# Designing a nanobody against RsfS

The target was the ribosomal silencing factor RsfS from Staphylococcaceae: MKSEALLEMMVDACDNKRAEDIMTFDVKDTSSVTDFYVICQGNSDRQVQAIADEIKEQAKEQDIEALVEGYREAKWILCDLNDVIIHVFHRPEREYYNLERLFKNGEHVDTRI

The starting nanobody, numbered sequentially and not by an antibody scheme, was: EVQLLESGGGEVQPGGSLRLSCAASGFTFSSYYMSWYRQAPGKQREWVSTINTDGITIYAESVKGRFTISRDNAKNTLYLQMSSLRAEDTAVYYCARHGDGFTAFFSGSRGAVWGQGTLVTVKP

A model of the two together, with the target as the first chain:
């Protein structure tokens, strides 16, 4: 599966669980570790976990085993799919960490309007 | 070859301060995101702080307001200023060079290059 198609699936997975403020970053020209980052948020620890569960399940359907960290605390869950890395935050933690500011402006990709 | 050498660890009383240093060589230091991680005995390695190439910083919630990451690109050195230290801060602290982007795993990072670590002991 091409990394762009995986990105679309993962953004859809986040949206299916009503993740908010989904941002994507194309880092193919600046990273050898992954092609894309996704940052999104949920409004409760249950929703954050549900988003991560959907990501993992859809990745598994494509024979991709997601590495998941931070699941139990559900404040900041990282889902590593190799070609796409997804950060799922509880809303207050997203505001605190402001992780998207670590990316250069030219890396931001508007895959959703 | 890429080398990261941590120093500045030691014993300190609760509420005390330490400054860790990480001397980098074998790569263009200013071009890489740099992080500190720590590992307490019997626990998984955990992320502490990251600084990007432009000096923008982020911190784990457990250390926010107490620790300050910084870098000196002219000296190829990464720093961690630790203050208000607590017993739960006792760990081996590792300097890490990220790959070509940010891949923070709370237990570790793919593509990272690691130092050997420096021990910080906060007496109970």
């Amino acid at each position: 599966m091409k990394s762009e198609a995986l990105l679309e699936m993962m953004v859809d997975a986040c949206d299916n669980k009503r993740a908010e403020d989904i941002m994507t970053f194309d880092v193919k020209d600046t990273s050898s570790v992954t092609d894309f980052y996704v940052i999104c948020q949920g409004n409760s620890d249950r929703q954050v976990q549900a988003i991560a569960d959907e990501i993992k399940e859809q990745a598994k359907e494509q024979d991709i085993e997601a590495l998941v960290e931070g699941y139990r605390e559900a404040k900041w869950i990282l889902c590593d799919l190799n070609d796409v890395i997804i950060h799922v935050f509880h809303r207050p933690e997203r505001e605190y960490y402001n992780l998207e500011r670590l990316f250069k402006n030219g890396e931001h990709v508007d895959t959703r309007i | 070859e890429v080398q990261l050498l941590e120093s500045g660890g030691g014993e300190v009383q609760p509420g005390g301060s330490l400054r860790l240093s990480c001397a980098a060589s074998g790569f263009t230091f200013s071009s890489y995101y740099m992080s500190w991680y720590r590992q307490a005995p019997g626990k998984q390695r955990e992320w502490v702080s990251t600084i990007n190439t432009d000096g923008i910083t982020i911190y784990a919630e457990s250390v926010k307001g107490r620790f300050t990451i910084s870098r000196d690109n002219a000296k190829n050195t990464l720093y961690l200023q630790m203050s208000s230290l607590r017993a739960e801060d006792t760990a081996v602290y590792y300097c890490a060079r990220h790959g070509d982007g940010f891949t923070a795993f709370f237990s570790g990072s793919r593509g990272a290059v690691w130092g050997q670590g420096t021990l910080v002991t906060v007496k109970p």

All structures and binding outcomes here were computed, and none was measured.

1. G101P, in CDR3, made for a better predicted binder than the starting design. Neither glycine nor proline held a steady contact with the target, so contacts did not explain the gain. Proline restricts the backbone and may have steadied the loop in a useful shape. This variant became the reference, the best design so far and the basis for further edits.

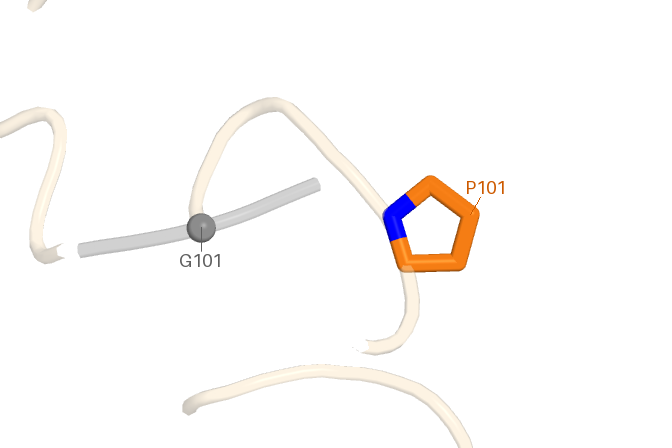
The G101P site, with the old residue in gray and the new in orange; target residues, otherwise blue, are too distant to be drawn. Each close-up shows one of several predicted models, with close polar atoms joined by dashes; the text goes by what most predictions agree on, which may be fewer bonds.

2. The I56D variant lost predicted affinity. In CDR2, I56 had rested against target R101, and aspartate kept that contact while adding a salt bridge. However, binder I58 lost its packing against target L102. Apparently the new ion pair did not repay the loss of nonpolar contact, even though binder E61 also ceased to lie near the like charge of target E93. The reference kept I56.

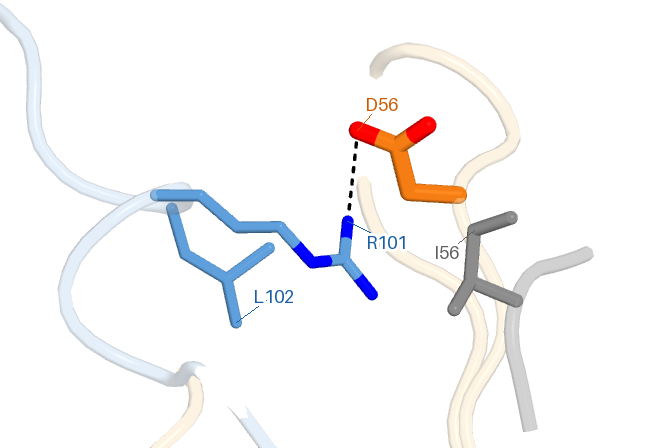
I56D beside target R101 and L102.

3. Y33W, in CDR1, outperformed the reference in the predictions. Tyrosine had hydrogen-bonded to the backbone of target L102, whereas tryptophan lay against both L102 and F103 in that helix. The pose shifted, and binder F102 gained contacts with target V27, S31 and T34. The broader ring probably suited this hydrophobic surface, although the repositioning may have contributed too. Y33W was carried forward with G101P.

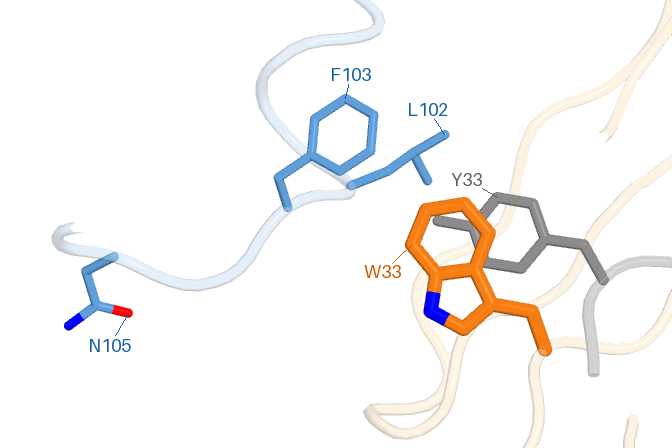
Y33W with target L102, F103 and N105.

4. S107G was predicted to weaken binding greatly. This CDR3 serine had formed hydrogen bonds to target E69 through both its backbone and its side chain. With glycine, the nanobody could not be placed reliably on the target. Removing the hydroxyl and loosening the backbone were both plausible causes, and the edit was dropped.

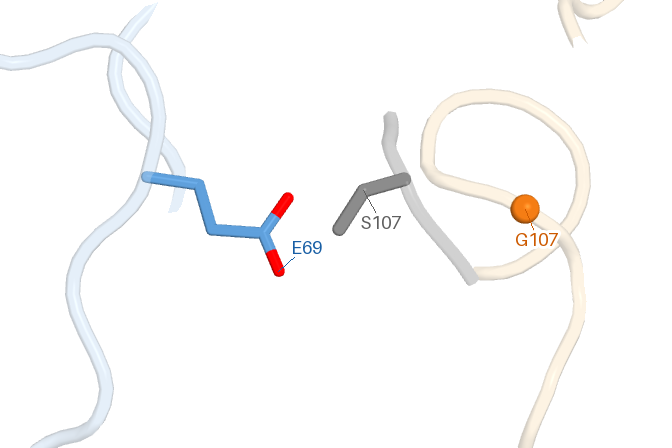
S107G near target E69.

5. R110V, also in CDR3, was a large downgrade to modelled binding. Arginine had made a salt bridge with target D80 and hydrogen bonds to the N82 side chain and the backbone of V33 and N82. The variant yielded no trustworthy bound structure, probably because the short, uncharged valine side chain could supply none of these bonds. R110 stayed.

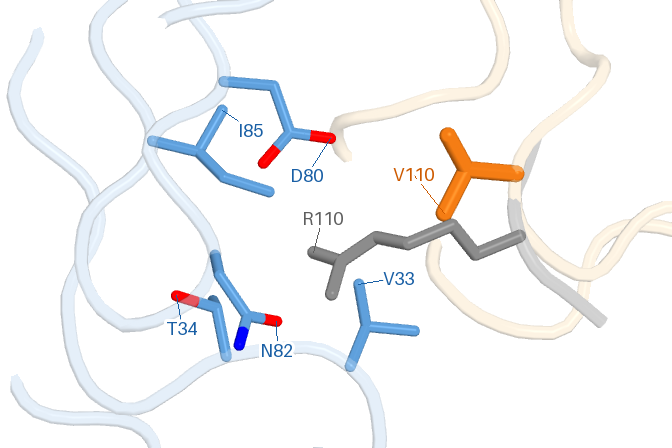
R110V among target V33, T34, D80, N82 and I85.

6. Where G99A was made, predicted affinity climbed sharply. Glycine at this CDR3 position had no persistent target contact, and alanine only grazed target S32 and V33. Further along the loop, binder P101 now met target F103, while binder F106 left target W76 and gained D80 and I85. The methyl group thus seemed to act mainly by shaping the loop. The reference became Y33W/G99A/G101P.

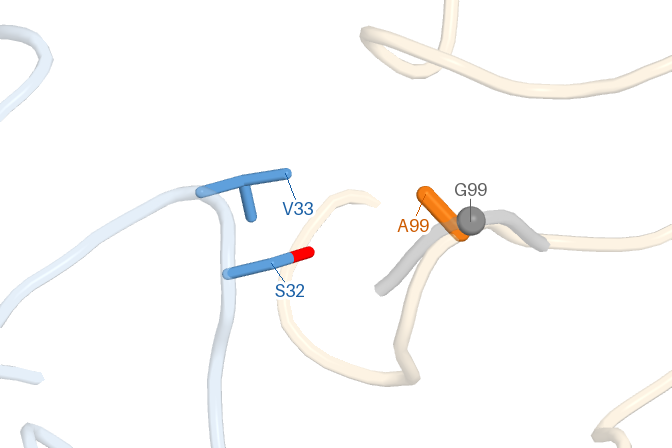
G99A next to target S32 and V33.

7. F102Y made for a much worse predicted binder. The CDR3 phenylalanine had nestled among target V27, S31, T34, Y37 and F103, but tyrosine lay against target N105 instead. Binder D100 gained packing on target S32, evidently too little to compensate. The site probably could not accommodate the added hydroxyl, which needs both room and a bonding partner. F102 was retained.

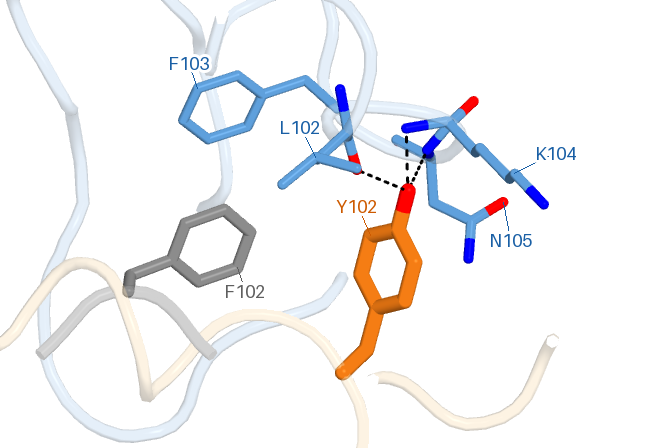
F102Y with target L102, F103, K104 and N105.

8. The F106I variant lost computed affinity. In CDR3, F106 had spread across E69, L78, C79, D80 and I85 on the target's strands. Isoleucine reached only L78 and D80, and binder F102 lost touch with target T34. The smaller, branched side chain was still hydrophobic but seemingly covered this surface less well than a flat ring. The reference was unchanged.

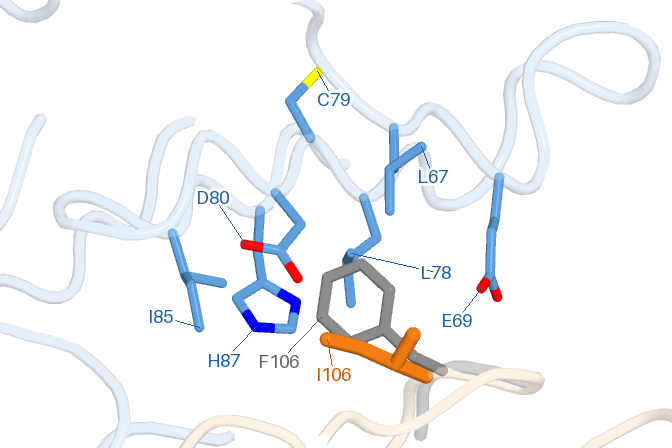
F106I facing target residues including E69, L78, D80 and I85.

9. S107G, tried again now that the reference carried A99, fell far short of it in predicted binding. Serine had still made both kinds of hydrogen bond to target E69, and its removal again left the binding arrangement uncertain. Whatever A99 did for the loop, it did not appear to make S107 dispensable, and the serine stayed.

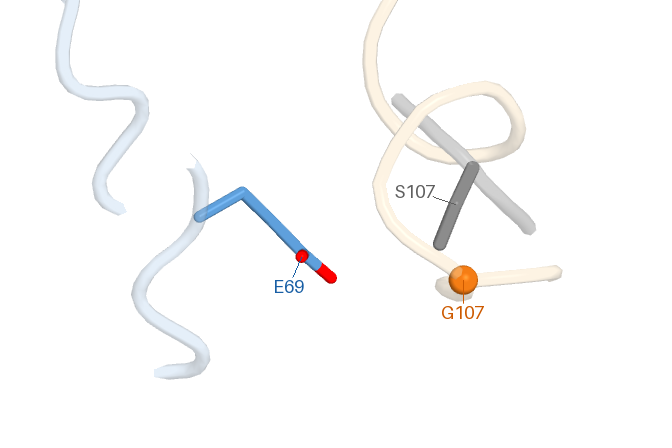
The S107G site and target E69.

10. A99L was predicted to weaken binding severely. Alanine had brushed target S32 and V33, and leucine made similarly faint contact with T30 and S32, so the contacts did little to explain the drop. Since alanine had bettered both glycine and leucine, the loop may have had room for a methyl group and little more. A99 was kept.

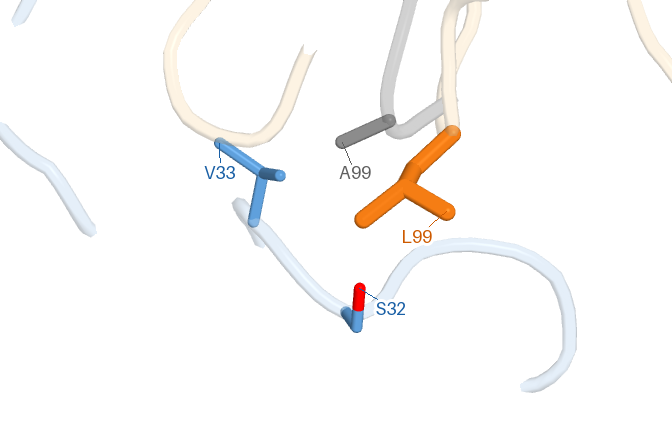
A99L beside target S32 and V33.

11. F105E amounted to a major downgrade in computed binding. This CDR3 ring had packed against target W76 and L99, whereas glutamate found no lasting partner. In the shifted pose, binder F102 reached L99 and binder F106 reached W76, but framework W47 lost W76, and binder Y59 lost its backbone hydrogen bond to target Y96. A carboxylate was probably ill suited to so nonpolar a patch, and the edit was discarded.

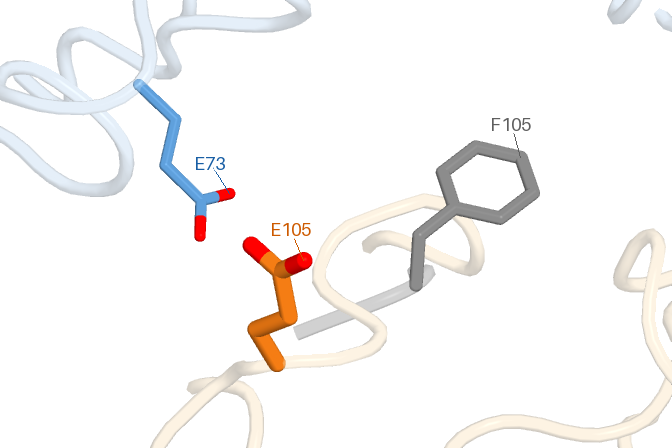
F105E with target E73.

12. With F106Y, predicted affinity fell steeply. Phenylalanine's broad contact with the target's strands dwindled to a light touch on E69. Binder D100 also lost its hydrogen bond to the backbone of target S32, and binder F102 lost target S31 and T34. One added hydroxyl appeared to unseat the ring and disturb the rest of CDR3. The reference kept F106.

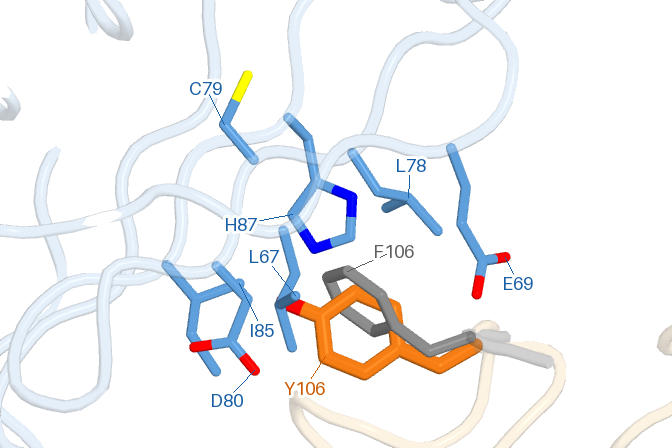
F106Y near target residues including L67, E69, L78 and H87.

13. F106N made for a far poorer binder in the predictions. Asparagine kept contact with target L78 and formed a hydrogen bond to D80, but gave up the ring's packing on E69, C79 and I85. Binder F102 also lost target T34. The polar bond was apparently a poor exchange for broad nonpolar coverage, and the edit was not kept.

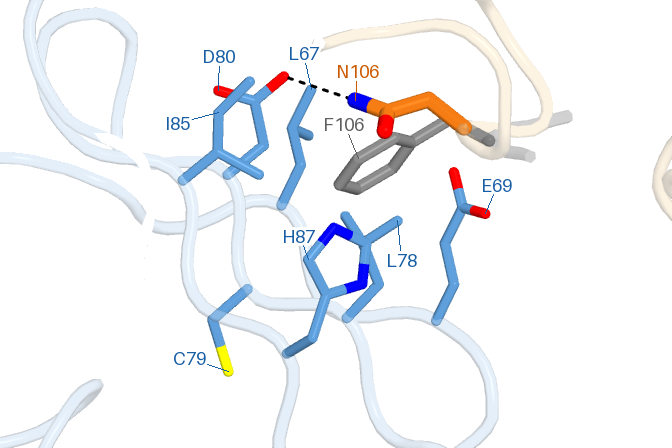
F106N with surrounding target residues, among them L78, C79 and D80.

14. The F106H variant suffered a large loss of predicted affinity. Histidine retained target E69 and L78, packed against W76 and hydrogen-bonded to its backbone, but no longer reached C79, D80 or I85. A flat ring alone therefore seemed insufficient, and phenylalanine's size and nonpolar character probably mattered as well. The reference stood.

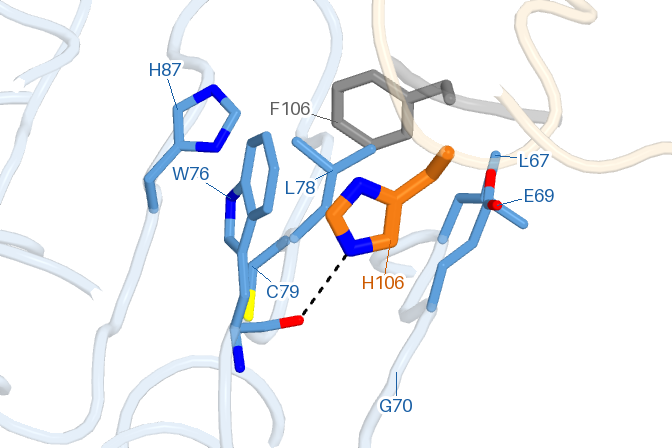
F106H alongside target residues including E69, W76 and L78.

15. F102L underperformed the reference by a wide predicted margin. Leucine kept target Y37 and F103, and its backbone bonded to target H87, but it lost V27, S31 and T34. Binder D100 traded its bond to the target S32 backbone for one to Y37, while binder F106 exchanged target D80 and I85 for W76. Leucine seemingly could not span the site as phenylalanine did, and F102 remained.

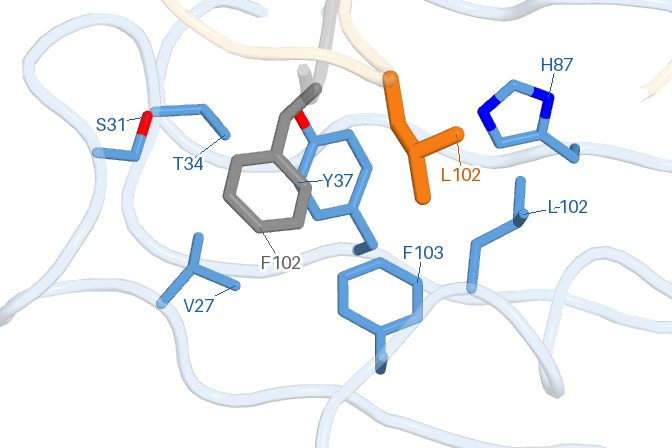
F102L among target V27, S31, T34, Y37, H87, L102 and F103.

16. S107Y was predicted to make binding much weaker. Tyrosine leaned on target E69 without either of serine's hydrogen bonds. Binder D100 and F106 gained contacts with target Y37 and W76 respectively, but framework W47 lost W76, and framework E61 lost its backbone bond to target Y97. Taken with the glycine results, this suggested a need for a hydroxyl held close to the backbone. S107 was retained.

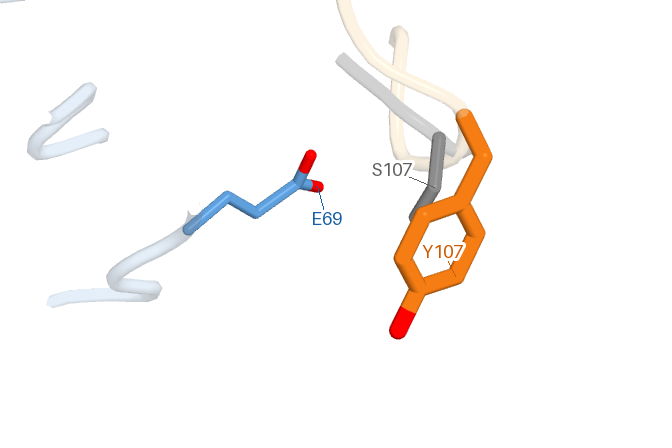
S107Y next to target E69.

17. F106T was a severe downgrade to predicted binding. Of the ring's partners, threonine kept only target L78, and binder F102 lost target S31 and T34. Threonine was probably too small and too polar for the strand surface, in keeping with nonpolar isoleucine having been the mildest replacement. The edit was set aside.

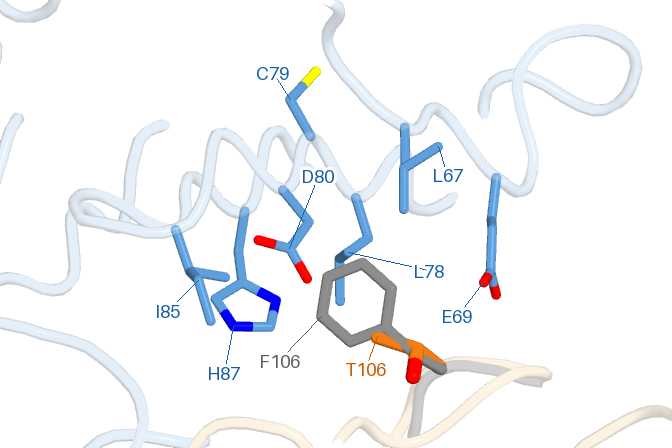
F106T facing target residues including L78, D80 and I85.

18. Where R110L was made, modelled affinity dropped sharply. Arginine had packed against target V33 and N82, hydrogen-bonded to both and paired with D80. With leucine, no dependable complex emerged. As with valine, a hydrophobic side chain apparently could not stand in for arginine's reach, charge and hydrogen bonds, so R110 was kept.

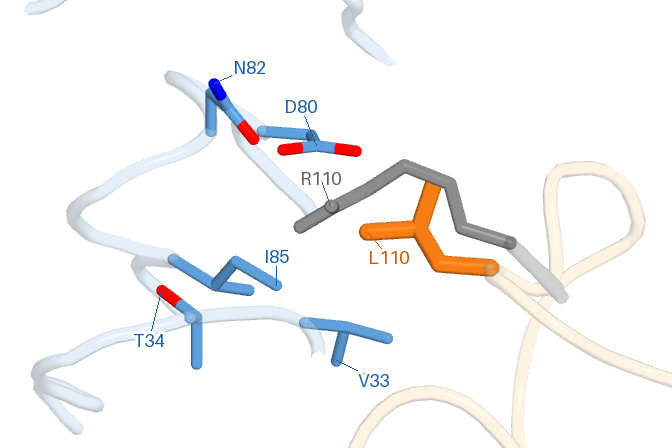
R110L with target V33, T34, D80, N82 and I85.

The best design overall was Y33W/G99A/G101P, which had a confidently modelled interface and was predicted to bind far better than the start: EVQLLESGGGEVQPGGSLRLSCAASGFTFSSYWMSWYRQAPGKQREWVSTINTDGITIYAESVKGRFTISRDNAKNTLYLQMSSLRAEDTAVYYCARHADPFTAFFSGSRGAVWGQGTLVTVKP

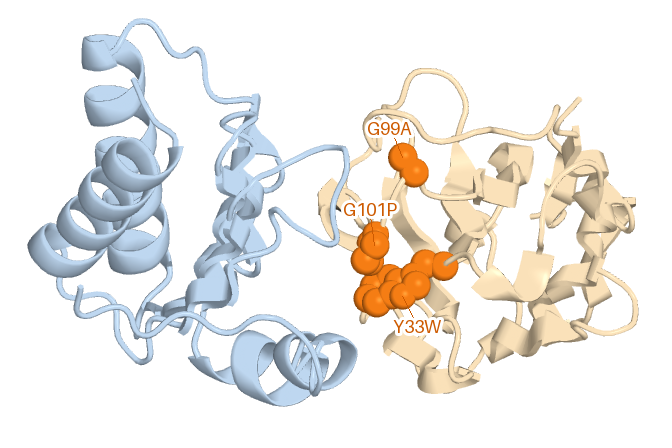
The final complex, with the target in pale blue, the binder in pale orange and the side chains changed from the start as orange spheres.

The predictions favored a binder whose CDR3 laid phenylalanines on largely nonpolar parts of RsfS. Binder F102 sat among target V27, S31, T34, Y37 and F103, binder F105 covered target W76 and L99, and binder F106 spanned the strands around target L78 and I85. Polar anchors accompanied these rings: a small hydroxyl side chain at binder position 107 for target E69, and a long, positive one at 110 for target D80, N82 and the V33 backbone. Alanine at binder position 99 and proline at 101 were also favored, probably for shaping the loop.

On the target's helical surface, the predictions preferred a broad aromatic, binder W33, against target L102 and F103, and isoleucine over aspartate at binder position 56. Binder W47 and I58 added packing on target Y97, and binder D100 bonded to the target loop from S31 to V33, although these positions were never edited.

The predictions disfavored adding a hydroxyl to binder F102 or F106, replacing either ring with a smaller side chain, placing an acid at 56 or 105, putting bulk at 99, and giving up S107 or R110. A new hydrogen bond or salt bridge did not rescue an edit that sacrificed nonpolar packing.